Side-chain swaps in a minibinder against a bacterial CSD domain-containing protein

The target is a bacterial CSD domain-containing protein.

Target sequence: MYGLLAIFWSLGFLSIIGYVYGRKIKRNFRGETGTIKWFDPSKGYGFLIRDKGGDLFVHLRSVQSQDRRKLKENTRVRFSVENTEKGPQAENIKII

Starting binder: NEEEEEEEDEEAERDFKKAVLDVIEDLAKDPNNKDKQRKLKDLLGFIPSERMFKMLFAKARKKGSPKAIKMIAEAYKKWKAKQ

All structures and binding effects described here are computed predictions, not measurements.

1. Phe46Tyr/Ile47Arg/Pro66Lys increases predicted affinity over the starting binder. In the binder's second helix, Tyr46 keeps the old ring's contacts with target Phe47, Leu56 and Phe57 and adds a hydrogen bond to the backbone of target Pro88. In the adjoining loop, Ile47 has no lasting partner, whereas Arg47 lies against target Lys86 and Gly87 and hydrogen-bonds to Gln89. Position 66, in the fourth helix, stays out of the interface. The new polar contacts probably help, though no swap can be credited alone. This mutant becomes the running best.

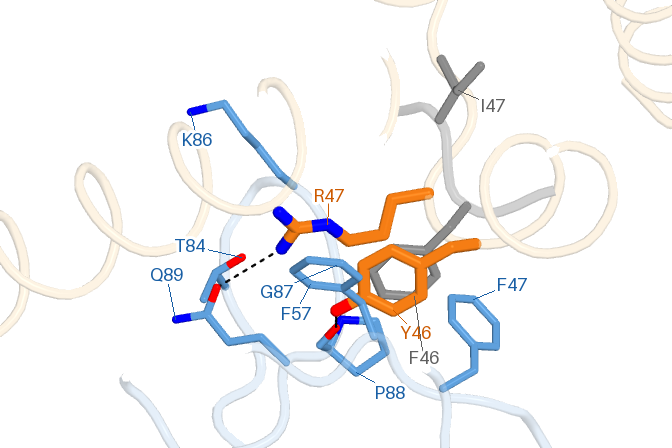
Phe46Tyr/Ile47Arg near target Phe47, Phe57, Lys86, Pro88 and Gln89, with old side chains in gray, new ones in orange and target residues in blue. These views use one predicted model apiece and draw its polar contacts as dashes; the description keeps to bonds found in a majority of the models.

2. Ala19Phe/Lys39Asp/Arg47Val is predicted to weaken binding greatly. In the running best, Ala19 of the first helix sits against target Tyr45 and Phe57, while Lys39 of the second touches target Trp38 and forms a salt bridge with Asp40. The mutant cannot be placed reliably on the target, so its contacts are unknown. Crowding at position 19, charge repulsion at 39 and loss of the Arg47 hydrogen bond are all plausible causes.

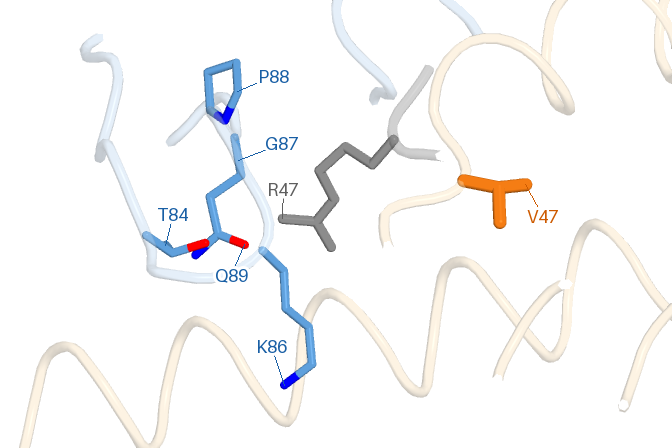
Arg47Val, overlaid on the earlier design's pose, near target Lys86, Gly87 and Gln89.

3. Glu10Asp leaves predicted affinity essentially unchanged. The swap shortens an acidic side chain in the binder's first helix, and neither version makes steady contact with the target. It is not carried forward.

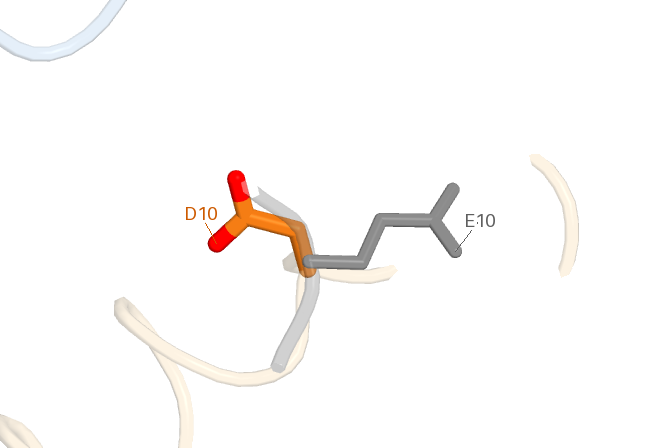
Glu10Asp, with no target residue close enough to be drawn.

4. With Phe16Ile, predicted affinity is much lower. Both side chains reach from the binder's first helix to target Phe57, and nearby contacts show a mix of gains and losses, so the contacts alone do not explain so large a drop. A flat aromatic ring may fit against Phe57 in a way that a branched aliphatic group cannot.

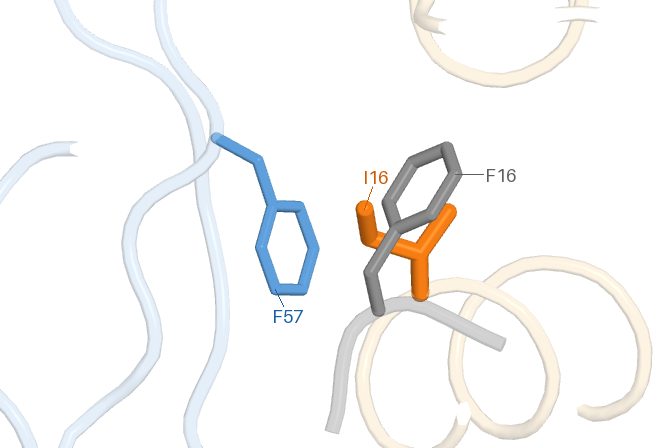
Phe16Ile beside target Phe57.

5. Asp22Ser decreases predicted affinity. Asp22, in the binder's first helix, rests against target Lys43, forms a salt bridge with it and hydrogen-bonds to target Tyr45. Ser22 offers only a hydrogen bond to Lys43. A short, neutral hydroxyl appears to be a poorer partner than a carboxylate for this positively charged spot.

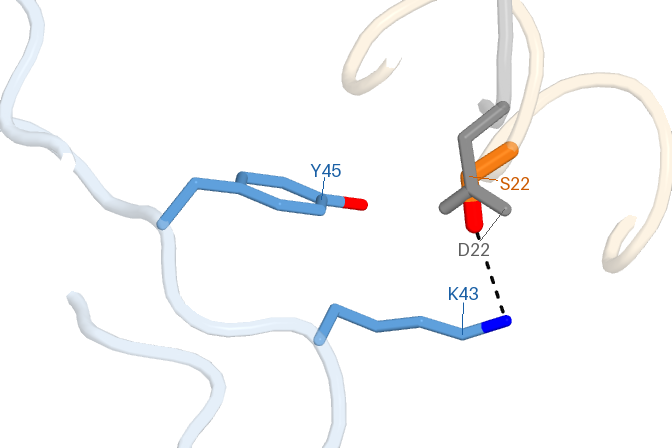
Asp22Ser beside target Lys43 and Tyr45.

6. Leu43Phe is predicted to strengthen binding. In the running best, Leu43 of the second helix touches target Phe47 and Phe57. Phe43 keeps those partners and also reaches target Trp38 and Tyr45. The larger ring probably covers this aromatic patch more fully, burying more nonpolar surface. Because the swap is made alone, the gain can be assigned to it, and it joins the swaps of mutant 1 in the running best.

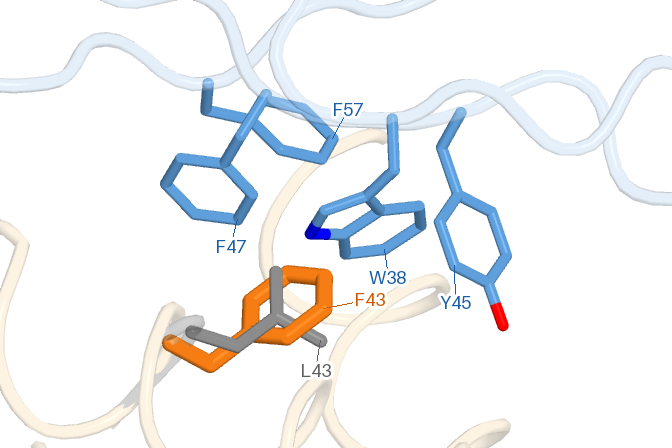
Leu43Phe among target Trp38, Tyr45, Phe47 and Phe57.

7. For Glu8Gly/Asp22Ser/Gly45Asn, predicted affinity is lower than for the new running best. Binder positions 8 and 45, in the first and second helices, have no steady target partner before or after. Ser22 again trades the salt bridge with target Lys43 for a hydrogen bond and lets go of Tyr45. Mutant 5 makes that the likely cause, although glycine at position 8 could also loosen its helix.

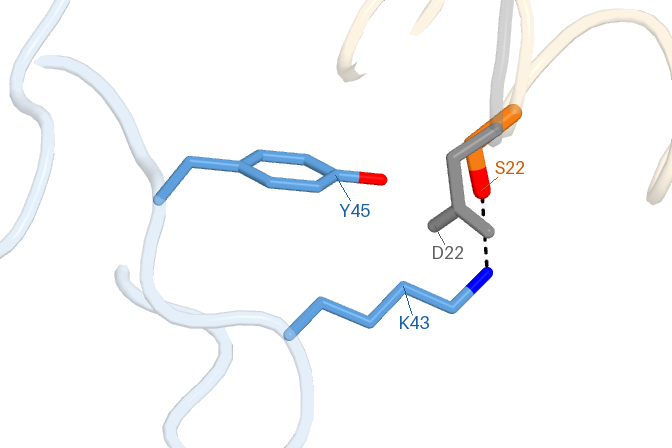
The Asp22Ser swap of this mutant, with target Lys43 and Tyr45.

8. Asp42Glu is predicted to weaken binding. From the binder's second helix, either acid forms a salt bridge with target Lys37, hydrogen-bonds to Trp38, touches Phe47 and sits near the like charge of Asp55. These unchanged contacts do not account for the result. One possibility is that the longer side chain must adopt a less comfortable shape to reach the same partners.

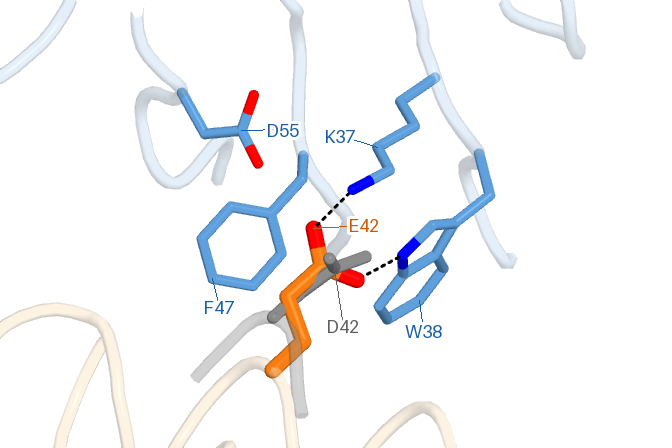
Asp42Glu among target Lys37, Trp38, Phe47 and Asp55.

9. With Glu6Asp/Asp22Ser/Val23Thr, predicted affinity decreases. All three swaps lie in the binder's first helix, where position 6 stays clear of the target. Ser22 hydrogen-bonds to target Lys43 and Tyr45 but lacks the salt bridge, and Thr23 only grazes the Tyr45 ring that Val23 leans on. The backbone of binder Ala19 also gains a hydrogen bond to Tyr45, yet these neutral bonds seem unable to make up for what is lost.

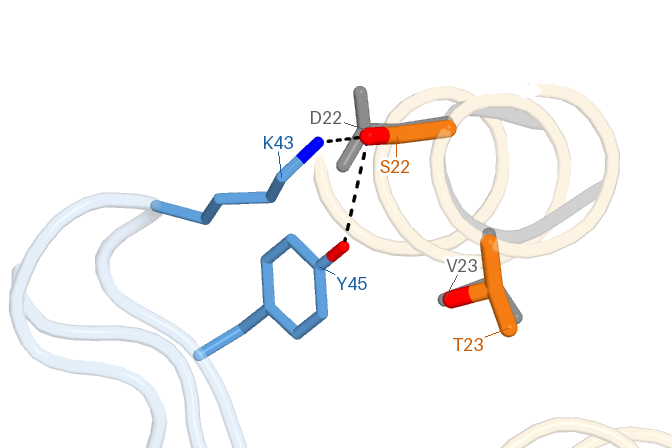
Asp22Ser/Val23Thr beside target Lys43 and Tyr45.

10. Asp22Ser/Lys36Ile/Lys41Leu has about the same predicted affinity as the running best. Ser22 again holds only a hydrogen bond to target Lys43, and binder positions 36 and 41, in the second helix, engage no target residue in either form. Elsewhere, binder Asp9 gains a hydrogen bond to target Gln89, while binder Glu5 and Glu8 come near acidic target residues. Replacing the lysines may offset the usual cost of Ser22, but the contacts do not make clear how. The running best stays as it is.

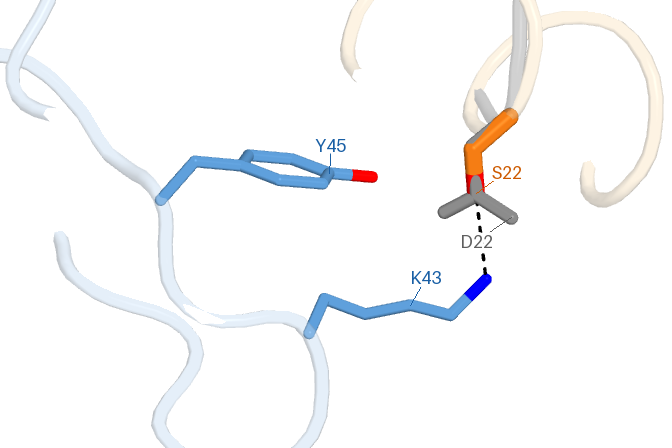
Target Lys43 and Tyr45 with the Asp22Ser swap of this mutant.

11. Val23Thr alone makes little difference to predicted affinity and is not kept. Threonine resembles valine in shape but replaces a methyl group with a hydroxyl, and the contact with target Tyr45 becomes marginal. That contact therefore seems to contribute little, which points to Asp22Ser as the likelier source of the decrease in mutant 9.

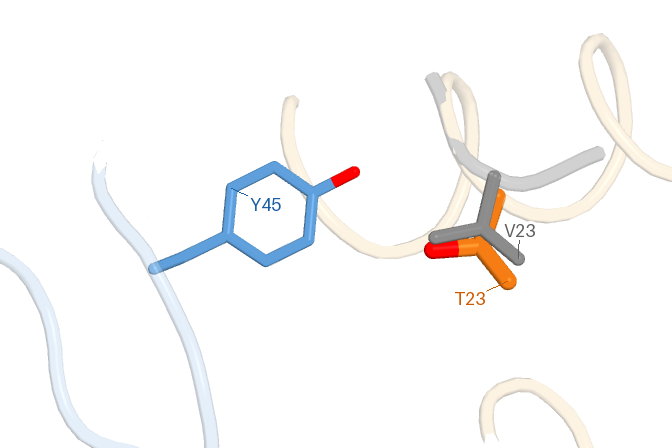
Val23Thr beside target Tyr45.

12. Glu8Gly/Asp22Ser/Met55Ile lowers predicted affinity. Neither binder position 8 nor position 55, in the third helix, has a lasting target contact before or after. Ser22 once more gives up the charge pairing with target Lys43 and the hold on Tyr45. This fits mutants 5 and 7, though effects of the other swaps on the binder's fold cannot be excluded.

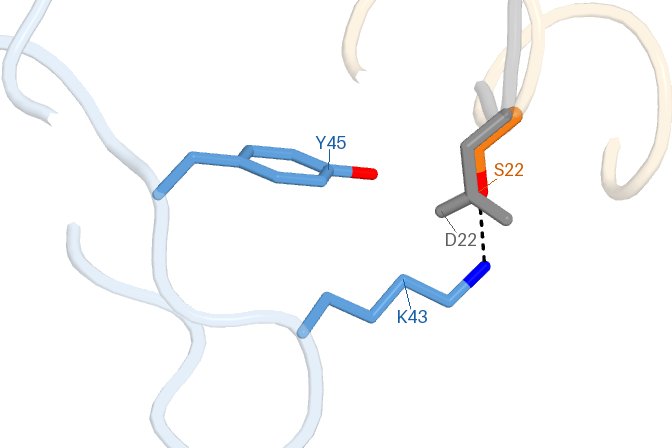
Asp22Ser in this mutant, next to target Lys43 and Tyr45.

13. Arg47Lys is predicted to weaken binding. In the current running best, this loop arginine lies along target Lys86, whereas the new lysine hydrogen-bonds to that residue's backbone instead. Since the positive charge is preserved, arginine's advantage may come from its reach and its broad, flat guanidinium group.

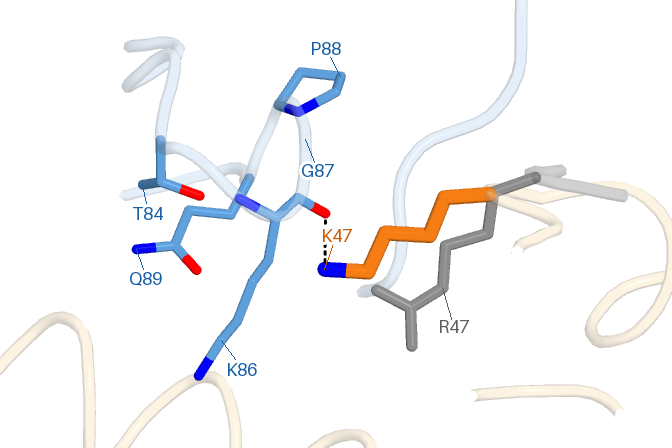
Arg47Lys near target Thr84, Lys86, Gly87, Pro88 and Gln89.

14. For Phe16Val/Val23Leu/Lys39Met, predicted affinity is lower. Binder Val16 still touches target Phe57 but has no ring, Leu23 loses contact with target Tyr45, and Met39 stays against target Trp38 without the salt bridge to Asp40. The hydrogen bonds from binder Asp22 to target Tyr45 and from binder Tyr46 to target Pro88 also disappear. Mutant 4 suggests that the missing ring matters, but the effects cannot be separated here.

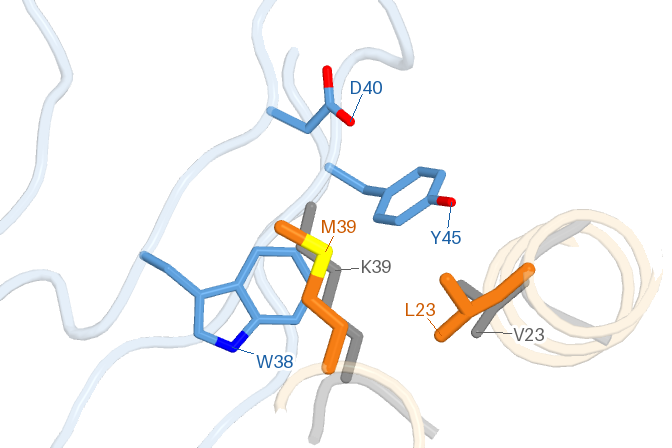
Val23Leu/Lys39Met near target Trp38, Asp40 and Tyr45.

15. With Asp15Thr/Asp42Phe/Phe43Tyr, predicted affinity decreases sharply. No dependable bound arrangement emerges, so only the old contacts offer clues. Binder Asp15, in the first helix, touches target His59 and pairs with Arg61, while binder Asp42 pairs with target Lys37. The swaps remove these negative charges and add a hydroxyl to the ring that faces the target's aromatic patch. Any of these changes could contribute.

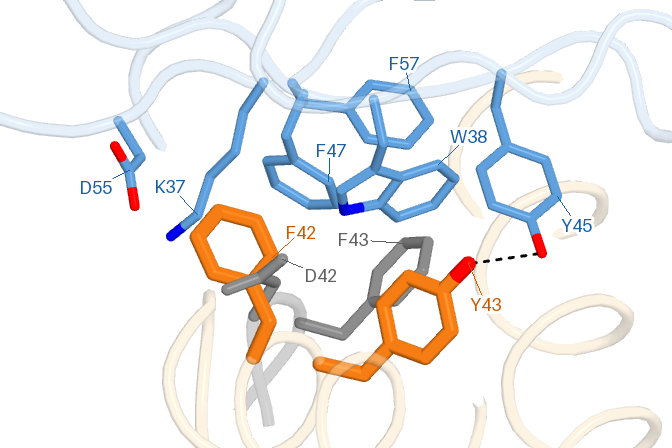
Asp42Phe/Phe43Tyr with target Lys37, Trp38, Tyr45, Phe47, Asp55 and Phe57.

16. Asp9Glu leaves predicted affinity about level. The longer acid in the binder's first helix reaches target Thr84 but remains near the negative charge of target Glu82. The added contact appears to bring little, and the swap is not kept.

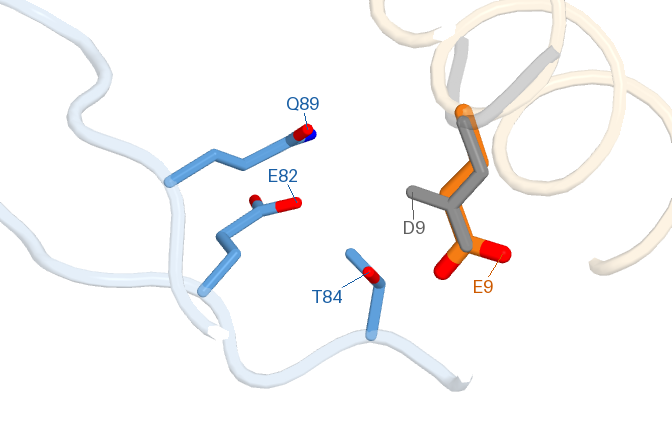
Asp9Glu near target Glu82, Thr84 and Gln89.

The best design overall is mutant 6, which carries Leu43Phe/Phe46Tyr/Ile47Arg/Pro66Lys. Its predicted affinity is much higher than that of the starting binder, and its interface is modelled with confidence.

Final binder: NEEEEEEEDEEAERDFKKAVLDVIEDLAKDPNNKDKQRKLKDFLGYRPSERMFKMLFAKARKKGSKKAIKMIAEAYKKWKAKQ

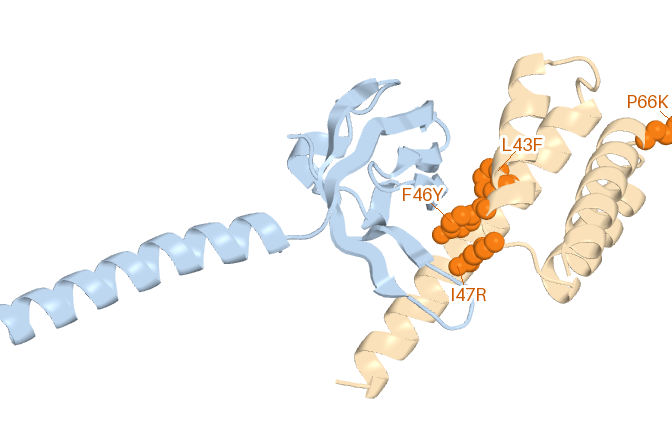
The whole final complex, with the target in pale blue, the binder in pale orange and side chains that differ from the start as orange spheres.

The predictions favor a binder that meets the target's aromatic patch of Trp38, Tyr45, Phe47 and Phe57 with rings of its own. Single swaps support phenylalanine at binder positions 16 and 43 over the aliphatic alternatives tried. Binder Tyr46 adds a hydrogen bond at the edge of the patch, although its benefit is never isolated, and arginine is preferred to lysine at binder position 47.

Around this core, the predictions favor complementary charges, most clearly binder Asp22 facing target Lys43 and the short Asp42 facing target Lys37. Binder Asp15, Lys39 and the small Ala19 also look worth keeping, on the weaker evidence of combined swaps. Binder positions 9, 10 and 23 tolerate the conservative single swaps tried. The changes to avoid are removing core rings, neutralizing salt bridges and, at binder positions 42 and 47, altering a side chain's length or shape even when its charge is kept.